# Reading mutations in a minibinder for an IS30 family transposase

The target, from the IS30 family transposase of Malacoplasma iowae: MSYVFYVEVQKLTDLFIQKFNPKSHGVEATIFWIKENYPLVKVPSARQVFRWINSKIWKIQRRDCLRRKYVKGKRRKIGIFSKIDGKYCIPYSLRPEKINKRKEFGHWEADLIVSKRQSGYYHLLTLVERKTRLAIIRKIKGKNARSMMAKMYTIIRDEKLPIKSITVDNGLEFQMMGITAKQFNFKVYYCQPYSSFQRGSNENINGIVRRWYKKGTDFSLVSEDKIKTLEWKVNNIPRKMFGYKTAYQMYQENI

The starting minibinder, 85 residues long: SREEQFRKLAEIAEEREDPSLLAFVRFFSDVLKEGRKEPIAAVLKKFFGKYLSEEEKKNLKKMSKEELFRIIVRVILADFKEQEQ

Backbone model:
Amino acid sequence: MSYVFYVEVQKLTDLFIQKFNPKSHGVEATIFWIKENYPLVKVPSARQVFRWINSKIWKIQRRDCLRRKYVKGKRRKIGIFSKIDGKYCIPYSLRPEKINKRKEFGHWEADLIVSKRQSGYYHLLTLVERKTRLAIIRKIKGKNARSMMAKMYTIIRDEKLPIKSITVDNGLEFQMMGITAKQFNFKVYYCQPYSSFQRGSNENINGIVRRWYKKGTDFSLVSEDKIKTLEWKVNNIPRKMFGYKTAYQMYQENI
Amino acid sequence: SREEQFRKLAEIAEEREDPSLLAFVRFFSDVLKEGRKEPIAAVLKKFFGKYLSEEEKKNLKKMSKEELFRIIVRVILADFKEQEQ
């Protein structure tokens, strides 16, 4: 299956996983449901879908279509909290195009820049606003869902962030984001399993941070003041894409 | 009255500056009100499992709304006490 094929069918794949049920919604019924409820999603013929399933190239296999209780070798799952409230936890492939194009303010990406050493268990949490590239950078103790939820709650409350959505990868540390999303009434877009080829603004921010803190840095040893200075430096880089305005300047124009 | 009890638990979590516990209290309140037991059972097992017996862990999804409420209050209060130490 080509890279272009993966990109074109990702939205279809997520909808199929959501709706397909061999007892009620087989391939043809699922295609009909998608056409009726998501008219902008391009849907192939049922013949083509059966070809993809039978060739075993497509992520949806007969096993996935039978609603198995678990899949061997899949220990990390998006979302205990996608089960909790699908209104707030949405597959990444269903993220509206205006968000993908970075044209609307209020859409963030969250990631961890992990320490290579185990001592201290401190990492950097980054939040990047997609339109303006504004970064919020904080130390976080631990790489787990409870500490992430606590830190995220504090940041959003204290900074009074204008948030319409946050996009995260399928890391276990983000599995509680649906609770935070419900509390502050925003949407979380999760990467699906096997969607690791979707990389965004987090790669850019990681590279920028590494100008000041090389790979292997123990963030337990980096003071909060130095992290505040790092945040300031990142947000004050003149960006050619903005006519050499900074992320701070772009952000101020949108708040 | 369950809503009032949850509000009191949330106030305690705020006074103690424990934002994760506050988030859990609000989550439990909302989801229990909606009658959705599976998410409550999943969160109780994953994050409060040390306060649950093996029989409770096994039977959470089968419990009534009132039984789950009592467990939620108990585990939240137990977590408050552990943090004091």

The site on the target is mostly helical. Met149, Tyr153, Met176 and Ile179 offer a largely nonpolar surface, accompanied by the positive charges of Arg146 and Lys182. A separate stretch contributes Lys83, Ile84 and Asp85. The binder meets this site mainly with its second helix, with further contacts from the following loop and from helices 3 and 5.

Nothing here rests on a binding measurement: the structures and outcomes are all computed. Each variant carries a mutation in the binder and is compared with the parent sequence, meaning the best design up to that point.

## 1. Arg36Met

Binder Arg36, in the loop after helix 2, hydrogen bonds to the backbone of target Lys83 and Ile84. What happens with methionine in its place?

Prediction: The variant is a poorer predicted binder, with no reliable placement on the target. Methionine is long and flexible like arginine, but its side chain cannot donate hydrogen bonds, which probably accounts for the loss.

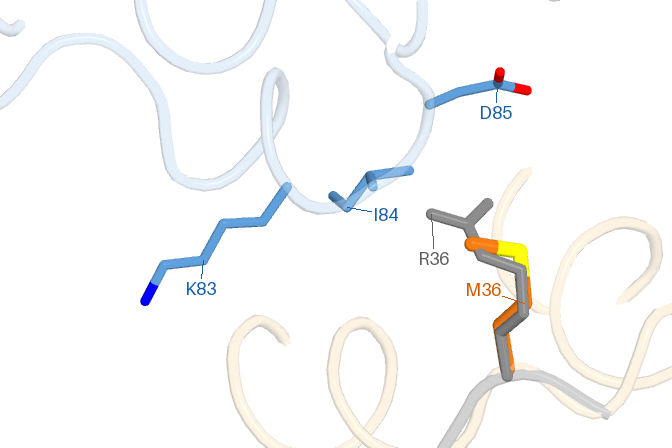
Arg36Met laid onto the parent's pose, with the old side chain gray, the new one orange, and target Lys83, Ile84 and Asp85 blue. The close-ups each come from a single predicted structure, whose polar contacts are dashed; the text goes by what most predictions agree on, which may be fewer bonds.

## 2. Leu21Trp

Leu21, in binder helix 2, only grazes target Arg146. How does a much larger tryptophan fare there?

Prediction: Predicted binding is about the same, and the parent sequence stays. Tryptophan also just brushes Arg146, while binder Phe27 loses its contact with target Ile84. The added bulk seems to find little to rest against.

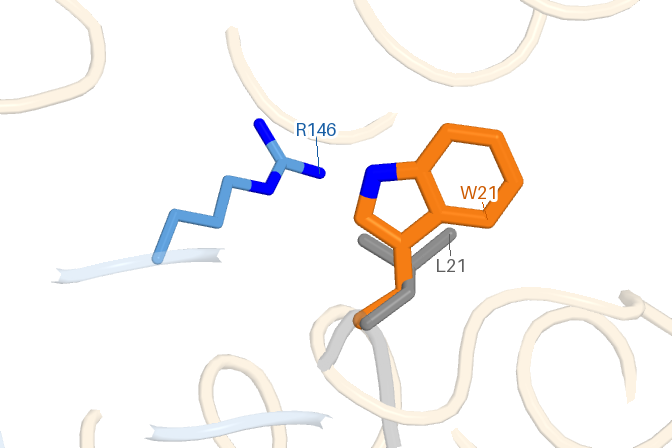
Leu21Trp shown with target Arg146.

## 3. Ser20Phe

Binder Ser20, in helix 2, hydrogen bonds to target Arg146 and lies against both it and Ala150. What does phenylalanine do here?

Prediction: The mutation is predicted to impair binding, and the arrangement of the complex becomes uncertain. Losing the hydroxyl removes a partner for the arginine, and the ring may be too large for the space.

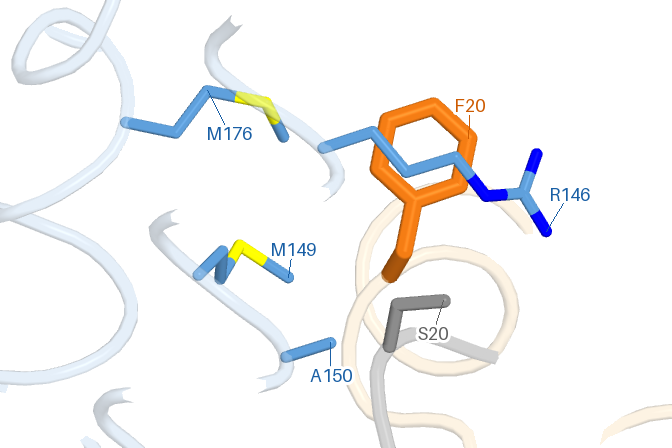
Ser20Phe among target Arg146, Met149, Ala150 and Met176.

## 4. Pro19Ala

At the start of binder helix 2, Pro19 rests on target Ala150 and Tyr153. How does alanine compare?

Prediction: There is no clear predicted change, and the mutation is not kept. Ala19 touches Ala150 but no longer Tyr153, and binder Arg36 gains a salt bridge to target Asp85. The proline ring itself appears dispensable.

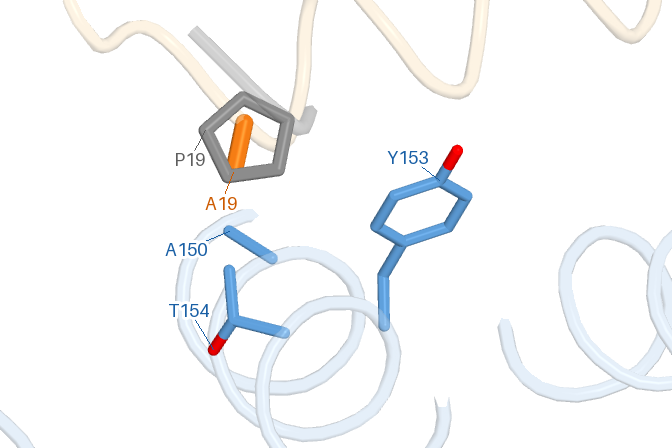
Pro19Ala beside target Ala150, Tyr153 and Thr154.

## 5. Glu38Asp

Glu38, in binder helix 3, forms a salt bridge with target Lys83. What follows when aspartate puts the same charge on a shorter side chain?

Prediction: The variant is a comparable predicted binder, so the parent sequence stands. Asp38 makes no consistent target contact, suggesting that the bridge contributes little. Charge pairs often add little when water competes for them.

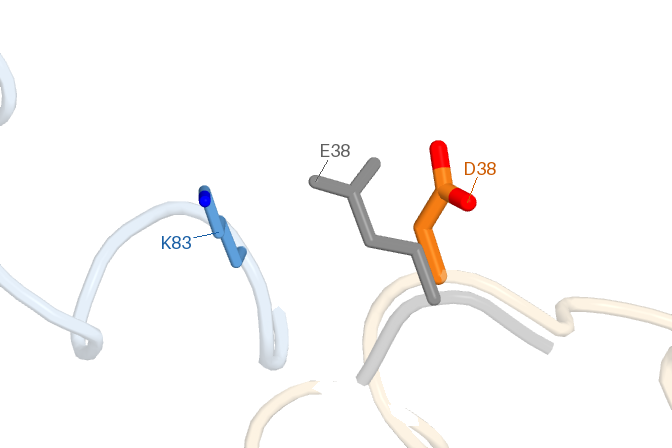
Glu38Asp shown with target Lys83.

## 6. Phe48Tyr

Binder Phe48, in helix 3, has only a glancing contact with target Arg146. Tyrosine adds a single hydroxyl to the ring. What is its effect?

Prediction: This is a predicted loss, without a dependable bound pose. The sparse contact does not explain it, though the hydroxyl might disturb the binder's own packing.

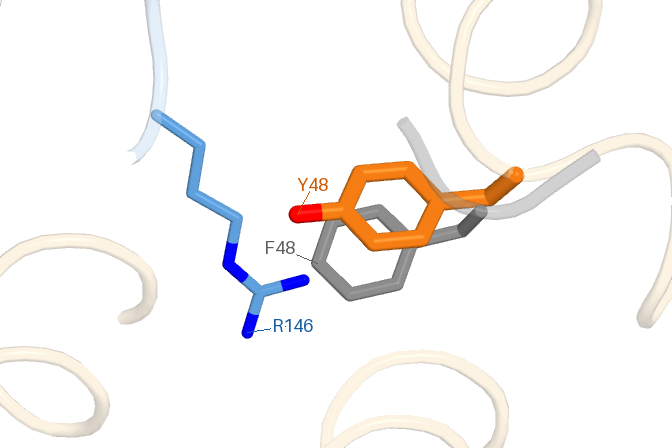
Phe48Tyr overlaid on the parent's pose, with target Arg146.

## 7. Phe24Glu

From binder helix 2, Phe24 sits against target Arg146, Met149, Met176 and Ile179. How does a negatively charged glutamate suit these neighbours?

Prediction: Binding is predicted to suffer, and no trustworthy pose emerges. Glutamate could in principle pair with Arg146, but replacing a broad ring with a charge beside nonpolar side chains probably costs more than that would return.

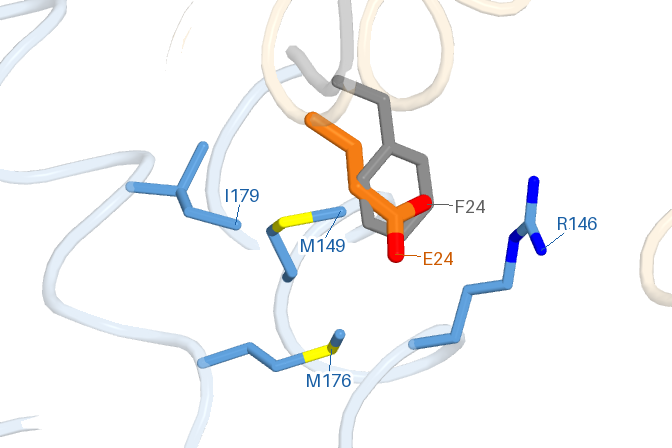
Phe24Glu among target Arg146, Met149, Met176 and Ile179.

## 8. Arg36Phe

Binder Arg36 reaches the backbone of target Lys83 and Ile84 through hydrogen bonds. What if it becomes aromatic?

Prediction: Phenylalanine gives a poorer predicted binder whose position on the target is unclear. A ring might suit the isoleucine side chain, but like methionine it offers the backbone no hydrogen bond, the likely shortcoming.

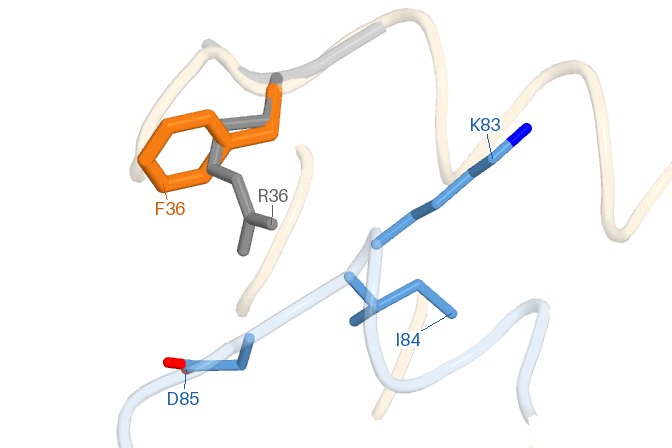
Arg36Phe placed on the parent's pose, with target Lys83, Ile84 and Asp85.

## 9. Arg26Thr

Arg26, in binder helix 2, hydrogen bonds to target Tyr153. How does a short, uncharged threonine perform?

Prediction: Predicted binding holds roughly level, and the parent sequence is retained. Thr26 touches target Gln183 instead. Either the bond to Tyr153 matters little or the new contact compensates.

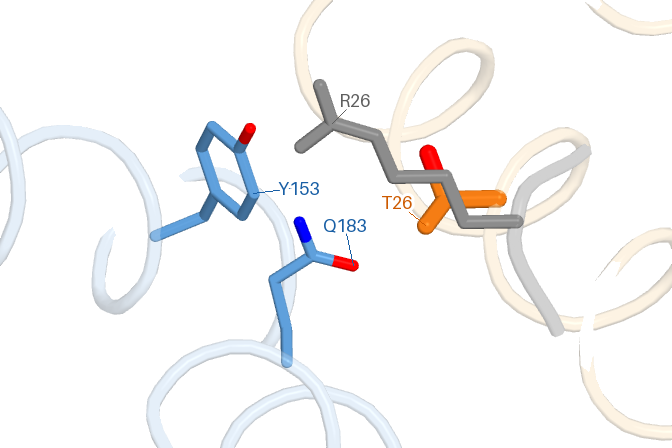
Arg26Thr with target Tyr153 and Gln183.

## 10. Arg36Pro

Proline restricts the shapes a loop can adopt. What happens when it replaces binder Arg36, the backbone partner of target Lys83 and Ile84?

Prediction: A predicted loss follows, and the complex cannot be modelled with confidence. Proline has no hydrogen bond donor, which may be reason enough, and it could also redirect the loop.

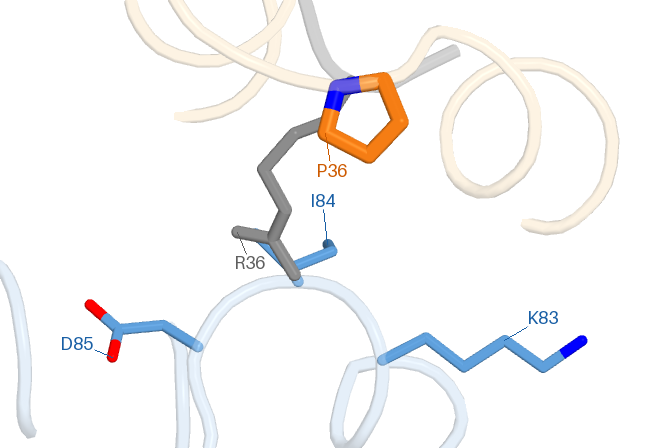
Arg36Pro near target Lys83, Ile84 and Asp85.

## 11. Arg36Val

Binder Arg36 still bonds to the backbone of target Lys83 and Ile84 in the parent sequence. How does a compact, branched valine compare?

Prediction: Valine is predicted to impair binding, again leaving the pose unresolved. Nonpolar replacements of quite different shapes share this outcome, which points to a need for arginine's hydrogen bonding, its charge, or both.

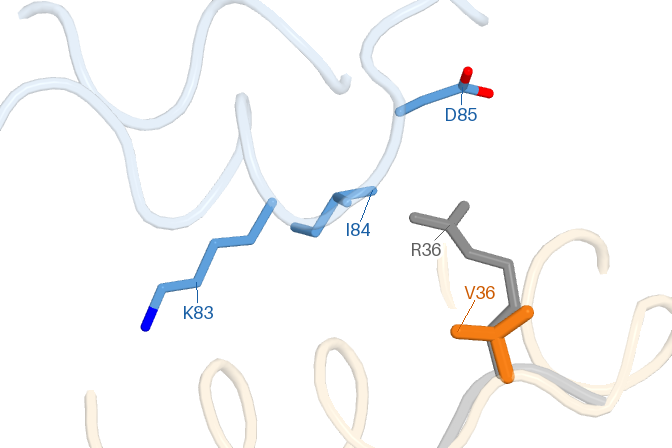
Arg36Val superimposed on the parent's pose, with target Lys83, Ile84 and Asp85.

## 12. Val31Leu

Val31, in binder helix 2, scarcely reaches target Lys182. What does the longer leucine change?

Prediction: The variant is about as good a predicted binder as the parent sequence and is not adopted. Leu31 settles against Lys182 and binder Arg36 gains a salt bridge to target Asp85, while binder Phe27 loses target Ile84. These shifts may cancel, or each may be minor.

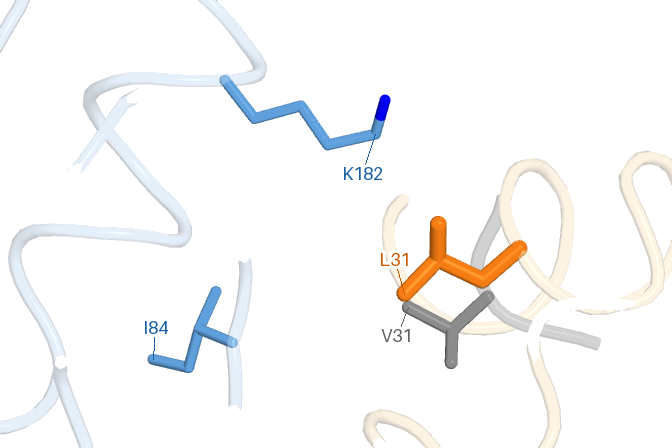
Val31Leu with target Ile84 and Lys182.

## 13. Pro19Tyr

Binder Pro19 contacts target Ala150 and Tyr153. What happens with a large aromatic tyrosine at this end of helix 2?

Prediction: The result is a large predicted gain, and this variant becomes the parent sequence. Tyr19 keeps both contacts and extends to target Thr154, while binder Ser20 shifts its packing from target Ala150 to Met149. Since alanine here makes little difference, the benefit probably comes from tyrosine covering more of the target helix, beyond any effect of removing proline.

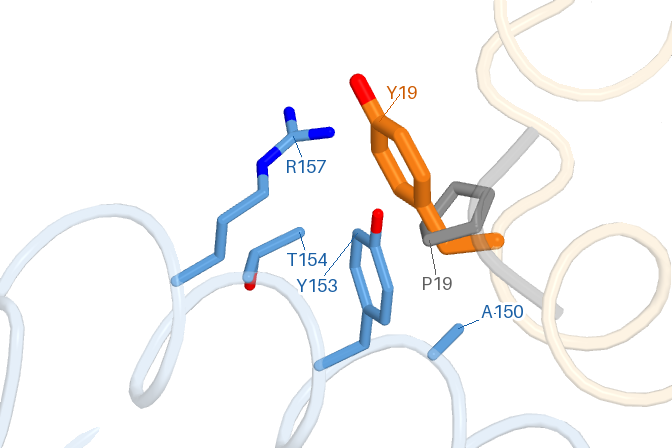
Pro19Tyr alongside target Ala150, Tyr153, Thr154 and Arg157.

## 14. Ser20Phe

With Tyr19 now beside it, binder Ser20 hydrogen bonds to target Arg146 and nestles against that residue and Met149. How does phenylalanine fare in this setting?

Prediction: It makes a far poorer predicted binder. Phe20 contacts target Arg146 and Met176, but the hydrogen bond is gone. Binder Phe24 also loses target Arg146, and binder Arg36 loses its bond to target Ile84. The ring seems to displace other parts of the interface, consistent with a preference for a small polar residue in both backgrounds.

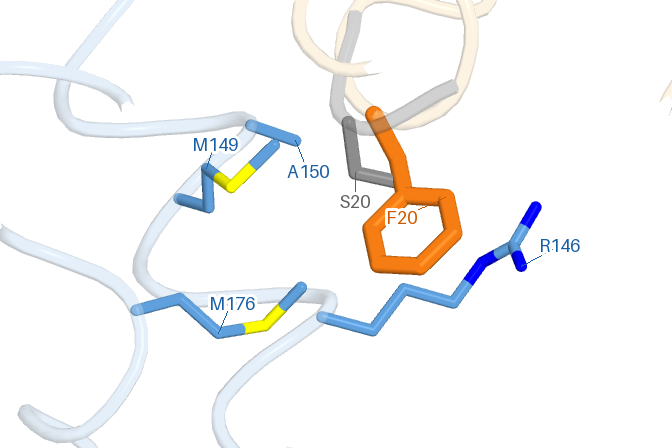
Ser20Phe in the Tyr19 binder, with target Arg146, Met149, Ala150 and Met176.

## 15. Phe24Asn

Binder Phe24 now leans on target Arg146 and Ile179. What does asparagine, polar but uncharged, do in its place?

Prediction: The predicted loss is large, and no convincing pose remains. As glutamate also fares poorly, negative charge alone is unlikely to be the problem. Both mutations remove a large hydrophobic ring, the probable common cause.

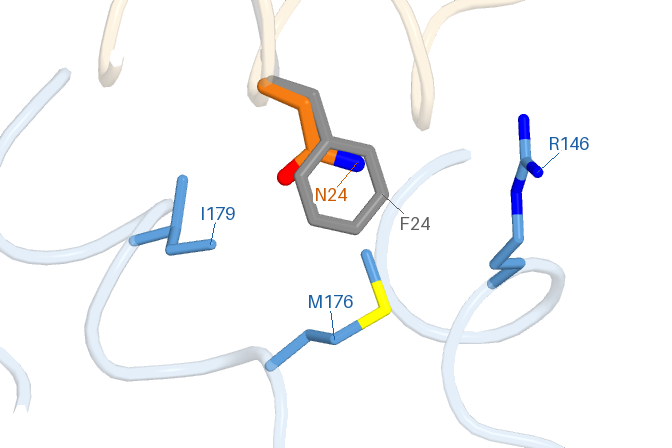
Phe24Asn laid over the parent's pose, with target Arg146, Met176 and Ile179.

## 16. Ala23Leu

In the parent sequence, Ala23 of binder helix 2 makes only faint contact with target Met149, Ile179 and Gln183. What is the effect of leucine?

Prediction: Leucine is predicted to improve binding and joins Tyr19 in the parent sequence. Leu23 fits against target Met149, Tyr153 and Gln183. In addition, binder Tyr19 reaches target Arg157, and binder Arg26 hydrogen bonds to target Gln183. Leucine likely fills space that alanine leaves open, and may help seat its neighbours.

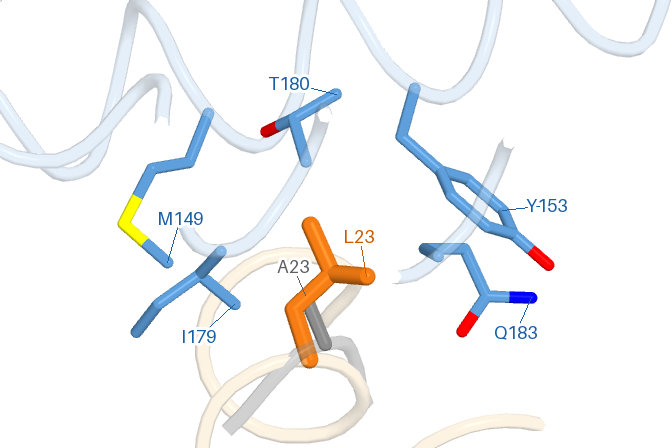
Ala23Leu among target Met149, Tyr153, Ile179, Thr180 and Gln183.

## 17. Leu23Arg

Binder Leu23 lies against target Met149, Tyr153 and Gln183. How does a longer, positively charged arginine compare?

Prediction: The variant is a far poorer predicted binder, with no secure placement, so leucine stays. Arginine probably forces a bulky, charged group into a mostly nonpolar space that accepts alanine and suits leucine better.

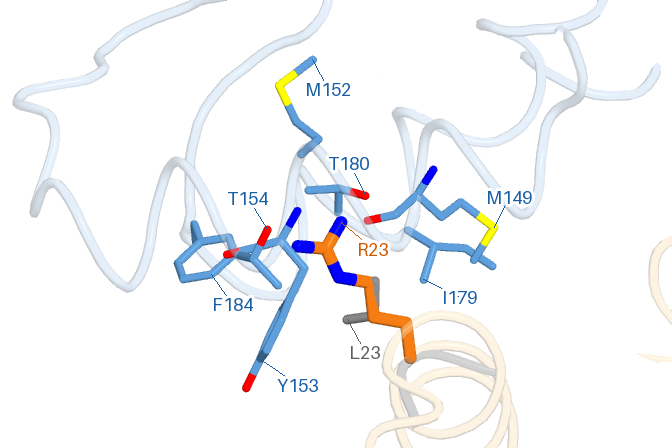
Leu23Arg set onto the parent's pose, with target Met149, Met152, Tyr153, Thr154, Ile179, Thr180 and Phe184.

## What this target wants from a binder

The best design carries Pro19Tyr+Ala23Leu. It is a far better predicted binder than the start, and its interface is modelled with confidence.

Its sequence: SREEQFRKLAEIAEEREDYSLLLFVRFFSDVLKEGRKEPIAAVLKKFFGKYLSEEEKKNLKKMSKEELFRIIVRVILADFKEQEQ

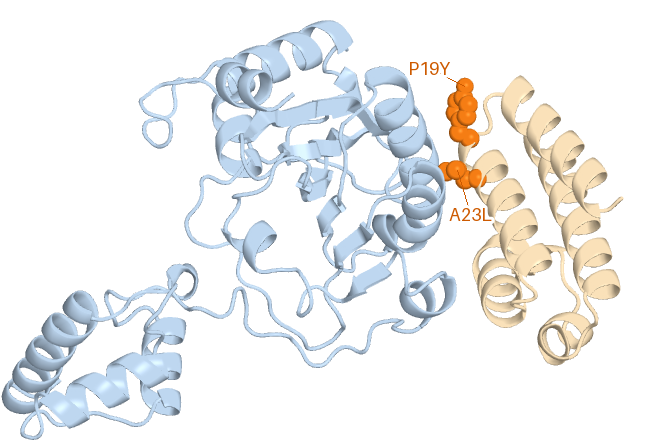
The final complex, with the target pale blue, the binder pale orange and the side chains of Pro19Tyr+Ala23Leu as orange spheres.

The predictions favor an aromatic and hydrophobic face on binder helix 2. Tyrosine at position 19 covers target Ala150, Tyr153, Thr154 and Arg157. Leucine at 23 meets target Met149, Tyr153 and Gln183, and phenylalanine at 24 lies against target Arg146, Met149 and Ile179.

They also favor keeping polar anchors on the binder: a small serine at 20 to hydrogen bond with target Arg146, and arginine at 36, which in the final design bonds to the backbone of target Ile84 and pairs with Asp85. Salt bridges from binder Asp18 and Asp79 to target Arg146, and from binder Glu34 to target Lys182, complement the site's positive charge, although no variant tests them. Packing by binder Phe27 and Phe47 is likewise not tested by mutation.

Binder positions 21, 26, 31 and 38 accept the replacements tried, without a clear predicted gain. The changes to avoid, according to the predictions, are a bulky ring at 20, arginine at 23, polar or acidic residues at 24, nonpolar residues at 36, and tyrosine at 48.